# Substitution by substitution: a minibinder against PemK

The target was the growth inhibitor PemK from unclassified Bacteroidota: MTISRGDIVEVNFLLPNGDFKPHPVIVLSDTLIQEIDNCFICTMITSKEIDDEASFHLTDNMFSKPPKKKCQVRCQLLTFVPEKQMIRKISSLKKTYVDKIALKVFQTCLSDISDNE

The starting design was a minibinder of 92 residues: SEEEEIKEIVSKMSEGDKKLVSLLGLMGANMLYLKALQDPSVSKEEVLEIMTKILLTARVVASSTDDKLVKFDLSEIEEYYSSFKKKFFDNQ

Structure prediction before any mutation:
């Protein structure tokens, strides 16, 4: 199965304590990068009711297949995951929201670069 | 010393650089641990050495800023390091 940018997938994630736990993520990487490196760049999704600077709250209209529980993207939890850790594709987000999420991930994790703009 | 060299480099970093280095350290700790679990040919000693350098760098970066995300990354790196060390070096 091909995983594309904007797909929501369940991955078998290695937790800091050394245990694996299935967890949903949003794929941010291009298919070409996945083919070259056999991994994808993603950020975590949670159903926890958190509202902070790193929250991107998701609404049903953003999904191809809306979830039963409200959820959010954790824009600080950027990571990359080998393709073999993928369990299944769950859903996908419309491109405009994927682009907004990617920008917020940049702003949250990686930005100090725009001070000169 | 290695620590003093890291401090000198970190003293020149922007807040964005600190966030990036901290995040890359966390990603690296996760991937090294995963690689060590999945590939029996991987030297656990070499992984521990690299994770030790990641941890040292993360500590220096975190001490240079009040940024909560950098501090969060350090706490996660510390747990990856501690659990990796226990699993492969201390669990006998």
């Amino acid at each position: 199965m091909t995983i594309s940018r904007g797909d929501i997938v369940e991955v078998n994630f290695l937790l800091p304590n050394g245990d694996f736990k299935p967890h949903p993520v949003i794929v941010l990487s291009d298919t070409l990068i996945q083919e070259i490196d056999n991994c994808f760049i993603c950020t975590m999704i949670t159903s926890k009711e958190i509202d902070d600077e790193a929250s991107f709250h998701l609404t049903d209209n953003m999904f191809s297949k809306p979830p039963k529980k409200k959820c959010q993207v954790r824009c600080q939890l950027l990571t990359f995951v080998p393709e073999k850790q993928m369990i299944r594709k769950i859903s996908s987000l419309k491109k405009t929201y994927v682009d907004k999420i990617a920008l917020k991930v940049f702003q949250t994790c990686l930005s100090d670069i725009s001070d000169n703009e | 010393s290695e620590e003093e060299e890291i401090k000198e480099i970190v003293s020149k970093m922007s807040e964005g650089d600190k966030k990036l280095v901290s995040l890359l350290g966390l990603m690296g700790a996760n991937m090294l641990y995963l690689k060590a679990l999945q590939d029996p040919s991987v030297s656990k000693e070499e992984v521990l050495e690299i994770m030790t350098k990641i941890l040292l760098t993360a500590r220096v970066v975190a001490s240079s800023t009040d940024d909560k995300l950098v501090k969060f990354d350090l706490s996660e790196i510390e747990e990856y390091y501690s659990s990796f060390k226990k699993k492969f070096f201390d669990n006998q």

The site comprised three stretches of the target: a strand and loop from F13 to F20, a largely hydrophobic segment from Q76 to Q85, and a helix end and loop around C109 and D112. Binder helix 2 reached across all three, while helix 4 lay against the first two. All structures and binding effects here are computed predictions, not measurements, and may be mistaken.

Each trial was built on the best design so far and compared with it.

## Trial 1: S14H, G16K, L20V, S83Y

Together, S14H, G16K, L20V and S83Y were predicted to impair binding severely. The variant could not be placed reliably on the target. Binder S14 and the G16 backbone had hydrogen-bonded to target D112, and binder S83 to the backbone of target P16. Larger side chains may have crowded these close approaches. The starting design was retained.

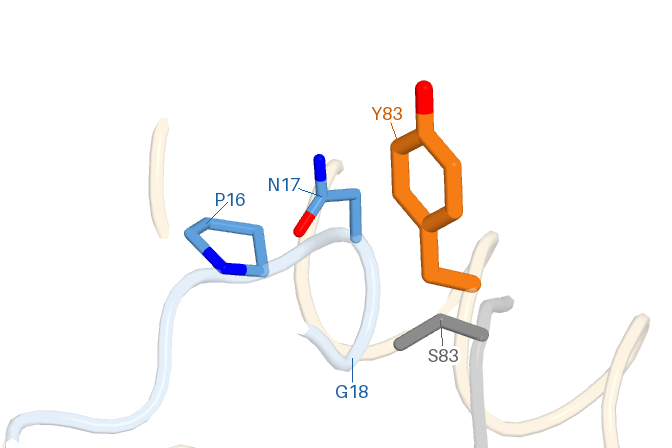
Binder substitution S83Y is shown with the old side chain in gray, the new one in orange, and target P16, N17 and G18 in blue. Throughout, dashed lines are the polar contacts of just the one model drawn; the text goes by what most predictions agree on, which may be fewer bonds.

## Trial 2: N30H, D67E, E76W

With N30H, D67E and E76W, the modelled interface improved. On helix 4, E76 had only grazed target P16, whereas W76 lay against target F13, P16 and L77, a nonpolar patch suited to an indole ring. On helix 2, N30H traded a hydrogen bond to the target L14 backbone for packing against F13 and L14. The added packing probably outweighed any repulsion between binder E67 and nearby target E53. All three substitutions were carried forward.

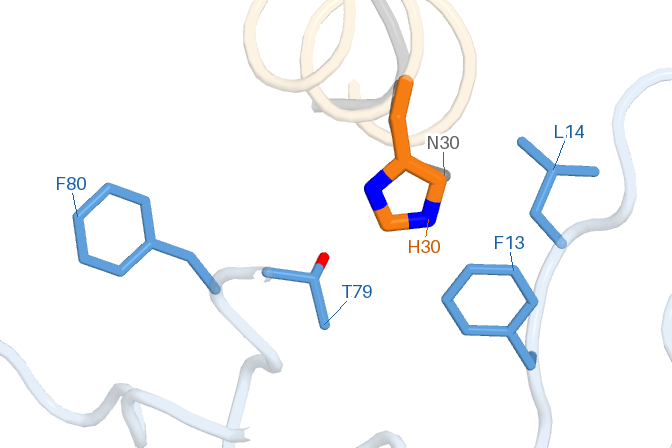
Binder N30H is shown with target F13, L14, T79 and F80.

## Trial 3: K19Y, L34V, Y80W

K19Y, L34V and Y80W made the modelled interface deteriorate sharply and were discarded. No dependable binding arrangement emerged. Binder K19 had hydrogen-bonded to the target backbone at T108 and S111, and Y80 to that of target L14, while L34 had nestled among target L14, F20, P82 and Q85. Disturbing any of these could have been costly.

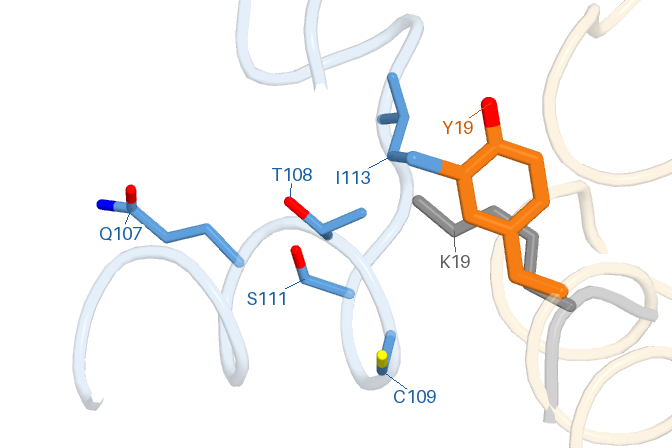
Binder K19Y appears beside target T108, C109 and S111.

## Trial 4: K19I, L20I, M27I, H30L

The combination of K19I, L20I, M27I and H30L was predicted to impair binding greatly. The binder's position became uncertain, and the set was dropped. Isoleucine cannot make lysine's side-chain hydrogen bonds, and the changes at binder 27 and 30 may also have loosened helix 2 from target F80 and F13.

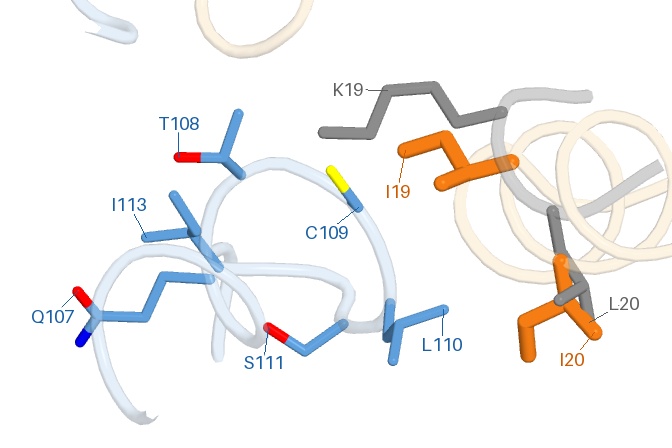
Binder K19I and L20I are drawn with target Q107 through S111 and I113.

## Trial 5: Y33F, E79Q, S82N

Y33F, E79Q and S82N left predicted binding essentially unchanged and were not adopted. Binder F33 touched target L14 and G18 as tyrosine had, suggesting that the hydroxyl mattered little. Binder Q79 kept its contact with target P16 but lost N17, whose backbone gained a hydrogen bond from binder S83. Position 82 made no lasting contact in either form.

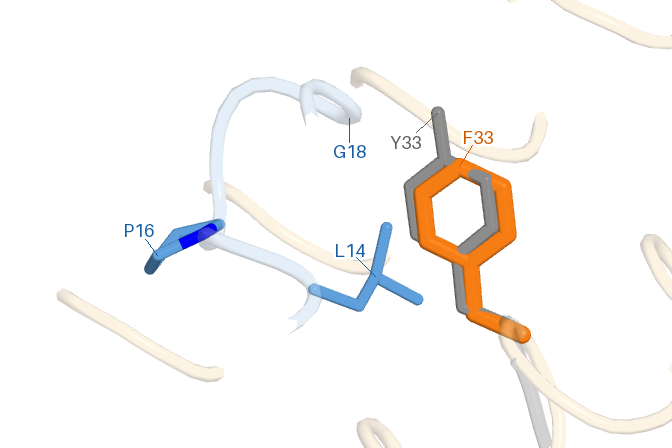
Binder Y33F is shown near target L14, P16 and G18.

## Trial 6: M27T, H30Y, K68N, L69N

After M27T, H30Y, K68N and L69N, the modelled interface deteriorated. Binder Y30 preserved histidine's contacts, but the shorter T27 no longer reached target T79, and N69 gave up leucine's packing against target Q76 and T108. Exchanging nonpolar side chains for polar ones plausibly thinned the interface. None was kept.

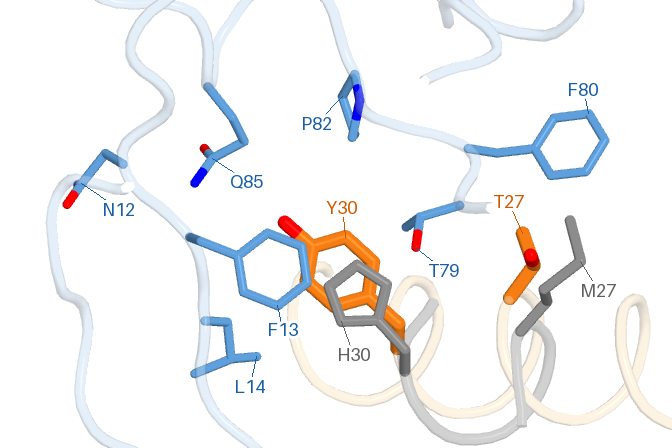
Binder H30Y and M27T appear with target F13, L14, T79 and F80.

## Trial 7: E15K, L20F, E79V, S83A

E15K, L20F, E79V and S83A were predicted to impair binding markedly and were set aside. Binder K15 engaged target D112 and binder F20 reached target L110, but A83 could not hydrogen-bond to the target P16 backbone, and V79 lost touch with target N17. These mixed changes did not fully explain so large a decline.

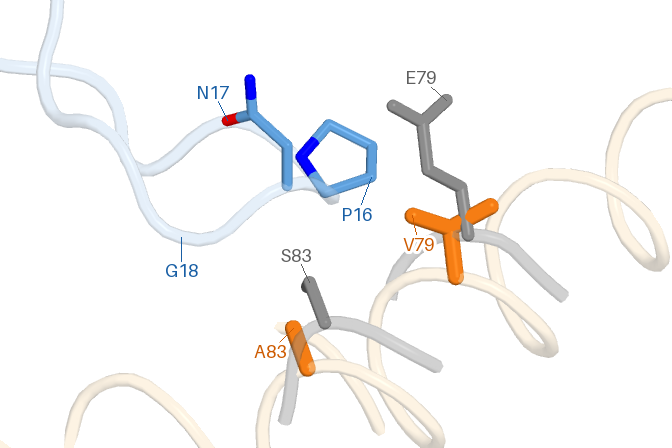
Binder S83A and E79V are drawn beside target P16, N17 and G18.

## Trial 8: K19F, L20W, M31V

With K19F, L20W and M31V, the modelled interface deteriorated greatly. The new rings met target I113 and L110, but the hydrogen bonds of binder K19 and G16 disappeared, and V31 fell short of target P82. Aromatic bulk apparently could not make up for these losses, and the variant was discarded.

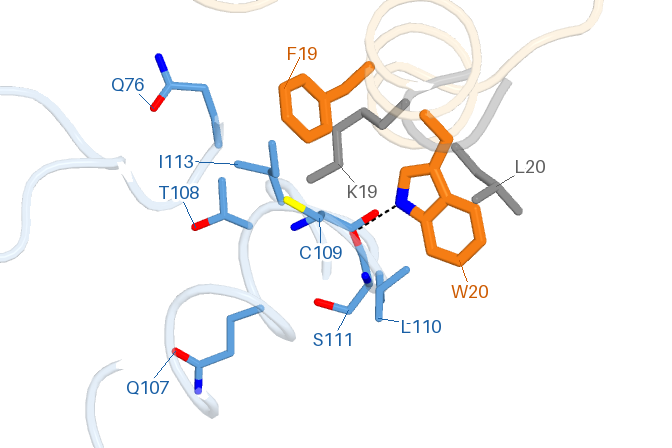
Binder K19F and L20W are shown with target T108, L110, S111 and I113.

## Trial 9: E15L, S22A, K86R

E15L, S22A and K86R were predicted to improve binding, and all were carried forward. At the start of helix 2, E15 had scarcely reached target D112, whereas L15 rested against both D112 and S114. Removing a negative charge beside this acidic tail may also have helped. Binder A22 made no persistent contact, and R86 only brushed target N17. Elsewhere, new hydrogen bonds joined binder K19 to the target I113 backbone and binder D66 to target N116.

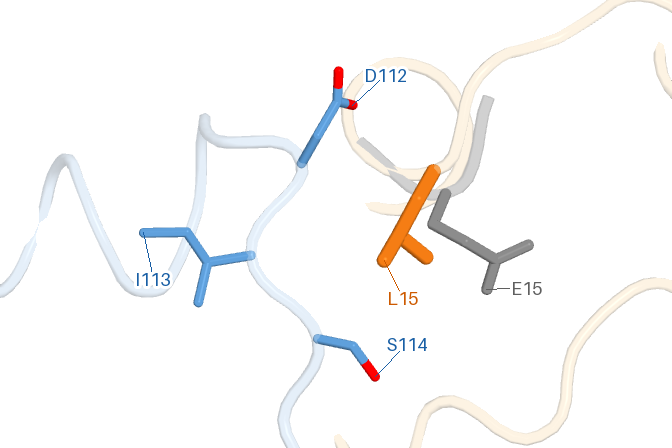
Binder E15L appears beside target D112, I113 and S114.

## Trial 10: K19L, L34F, L37F

Introducing K19L, L34F and L37F was predicted to impair binding severely. The complex could not be modelled with confidence, and the set was rejected. Leucine removed the amine that had bonded to the target backbone, and two phenylalanines may have overfilled the space beside target L14 and F20.

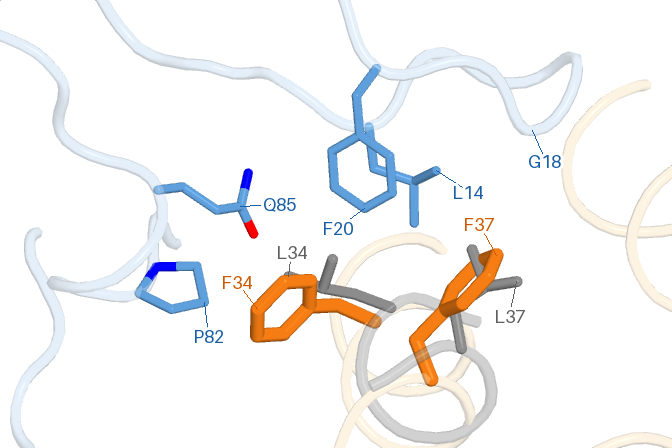
Binder L34F and L37F are drawn with target L14, F20, P82 and Q85.

## Trial 11: L34Q, K68N, E79L

L34Q, K68N and E79L caused the modelled interface to deteriorate and were not kept. Binder Q34 hydrogen-bonded to target Q85 but surrendered leucine's packing against target F20 and P82. Binder N68 added a hydrogen bond to target N116, while L79 lost target N17. The new polar contacts seemingly did not repay the lost packing.

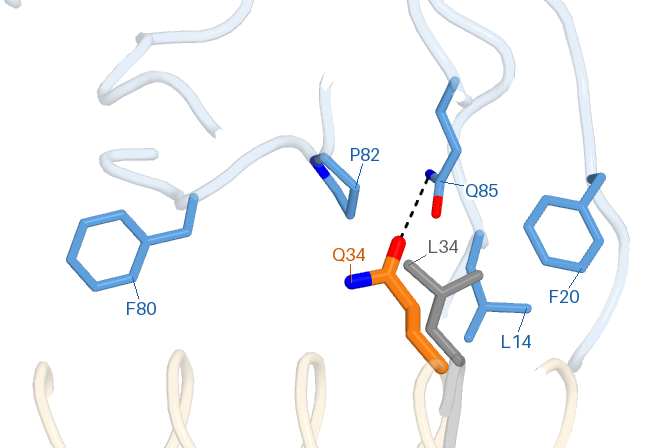
Binder L34Q is shown among target L14, F20, P82 and Q85.

## Trial 12: G16Q, M27I, K68H

G16Q, M27I and K68H were predicted to impair binding and were dropped. Binder Q16 spread over target L110, S111 and D112, but H68 left target D115 for E53, and I27 lost target T79. Contacts with target I113, S114 and N116 also vanished, suggesting a poorer fit to the tail.

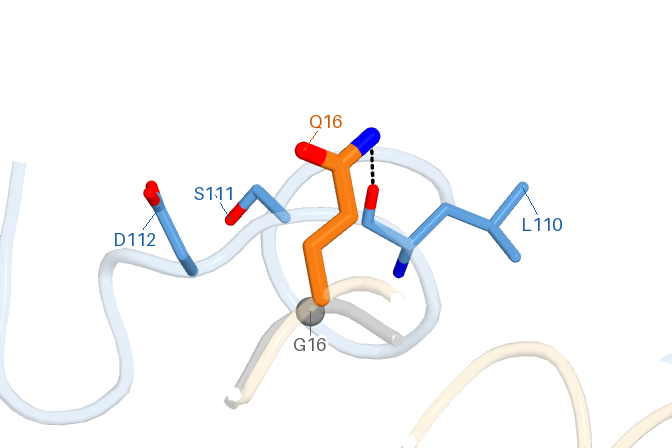
Binder G16Q appears with target L110, S111 and D112.

## Trial 13: D66M, E79N, Y80F

Following D66M, E79N and Y80F, the modelled interface deteriorated drastically. No reliable placement was found, and the variant was discarded. Phenylalanine lacks the hydroxyl through which binder Y80 had bonded to the target L14 backbone. That loss was a plausible cause, though inseparable from the other two substitutions.

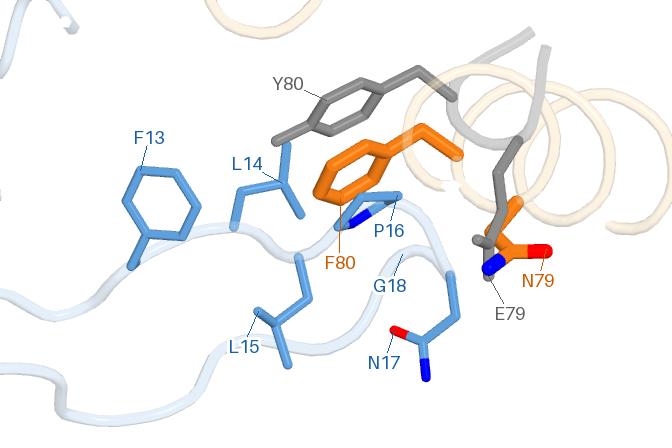
Binder Y80F and E79N are overlaid on the earlier design's pose, beside target F13 through G18.

## Trial 14: Y33E, L37K, S83P

Y33E, L37K and S83P were predicted to impair binding heavily and were rejected. How this variant would sit remained unresolved. Charged groups replaced two side chains that had covered the nonpolar target L14, while proline removed the hydroxyl of binder S83 and may have distorted helix 4.

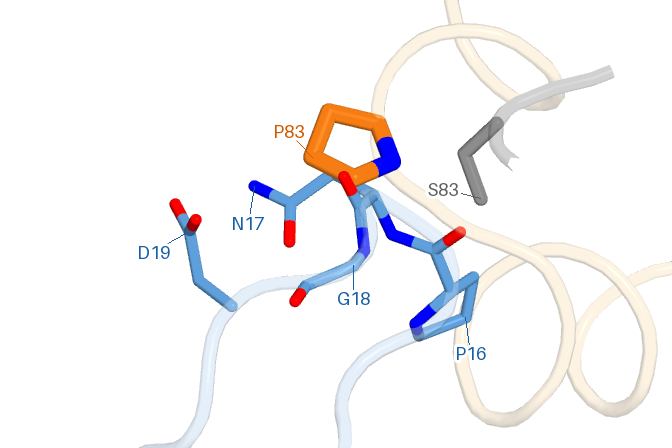
Binder S83P is superimposed on the earlier design's pose, near target P16 through D19.

## Trial 15: L23I, Q38E, E67D

With L23I, Q38E and E67D, the modelled interface deteriorated. Binder E38 formed a salt bridge with target K84 in place of a hydrogen bond to Q85, and I23 lost target C109. In the best design so far, binder loop residue E67 hydrogen-bonded to target S114 and the D115 backbone. Aspartate held neither, presumably being too short. The set was not adopted.

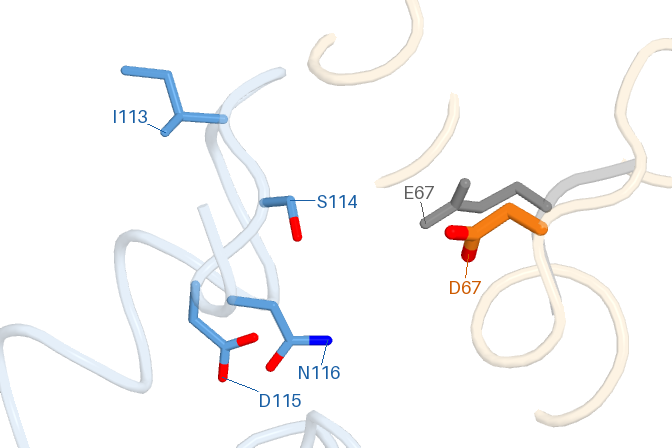
Binder E67D is drawn with target I113 through N116.

## Trial 16: K19R, H30I, E67D, L69N

K19R, H30I, E67D and L69N were predicted to impair binding and were set aside. Binder R19 still donated hydrogen bonds to the target backbone, but I30 lost histidine's packing against target F13, D67 again let go of the tail, and N69 lost target Q76 and D115. Arginine itself was therefore hard to judge.

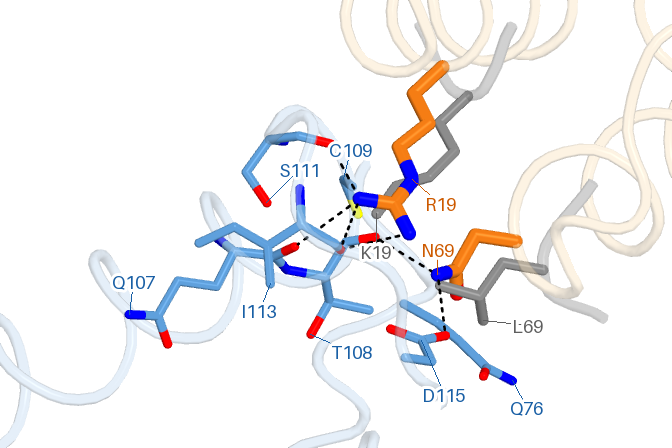
Binder K19R and L69N appear with target Q76, Q107, T108, S111 and I113.

## Trial 17: E8K, L26A, L69V, D73N

E8K, L26A, L69V and D73N were predicted to improve binding, and all were kept. On helix 4, V69 lost a backbone hydrogen bond to target D115 but retained packing against target Q76 and T108 and added C109. Binder N73 hydrogen-bonded to the target Q76 backbone, where aspartate had made no stable contact, probably because an amide can act as a donor. Binder K19 also gained a bond to the target Q107 backbone. Positions 8 and 26 stayed out of contact, leaving their role unclear.

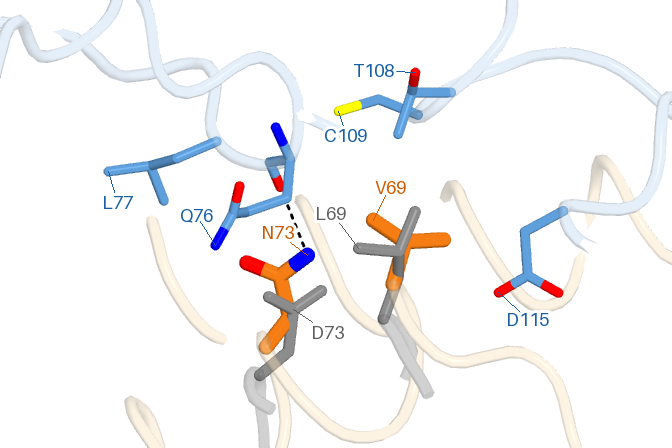
Binder L69V and D73N are shown with target Q76, L77, T108 and C109.

## The final design

The best design overall came from trial 17 and was predicted to bind far better than the start: SEEEEIKKIVSKMSLGDKKLVALLGAMGAHMLYLKALQDPSVSKEEVLEIMTKILLTARVVASSTDEKVVKFNLSWIEEYYSSFKRKFFDNQ

It carried E8K, E15L, S22A, L26A, N30H, D67E, L69V, D73N, E76W and K86R.

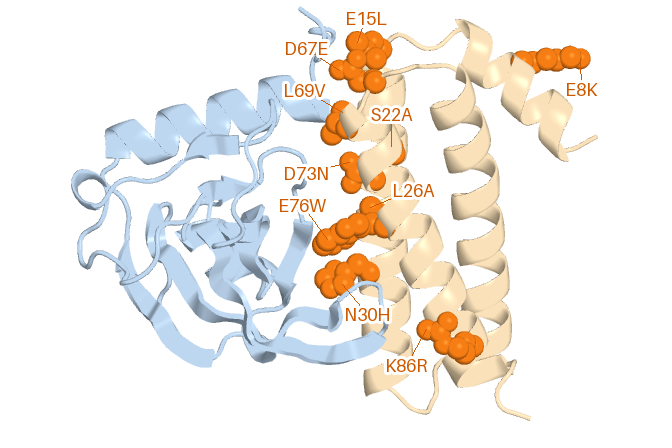
The whole final complex shows the target in pale blue and the binder in pale orange, with side chains that differ from the start as orange spheres.

## What this target wants from a binder

Because substitutions always came in groups, preferences at single positions are inferences.

The predictions favored nonpolar cover along binder helix 2: L23 against target L78 and L110, M27 and M31 over target F80, and L34 and L37 against target L14 and F20. Around target F13 to G18, they favored rings, namely binder H30, W76 and either tyrosine or phenylalanine at 33. Binder V69 and F72 supplied further packing around target Q76.

They also favored hydrogen-bond donors facing the target backbone: binder K19 at the helix end and loop from target Q107 to I113, N73 at target Q76, Y80 at target L14, and S83 at target P16. Along the target's tail, the preferred designs had leucine at binder 15, glycine at 16, and the reach of glutamate at 67 beside K68.

The predictions argued against aromatic or aliphatic replacements for binder K19, loss of the hydroxyls at 80 and 83, shorter branched residues at 27 and 31, resizing L34, and polar residues at 34, 37 or 69. A new salt bridge or aromatic contact was often not enough when established contacts were lost alongside it.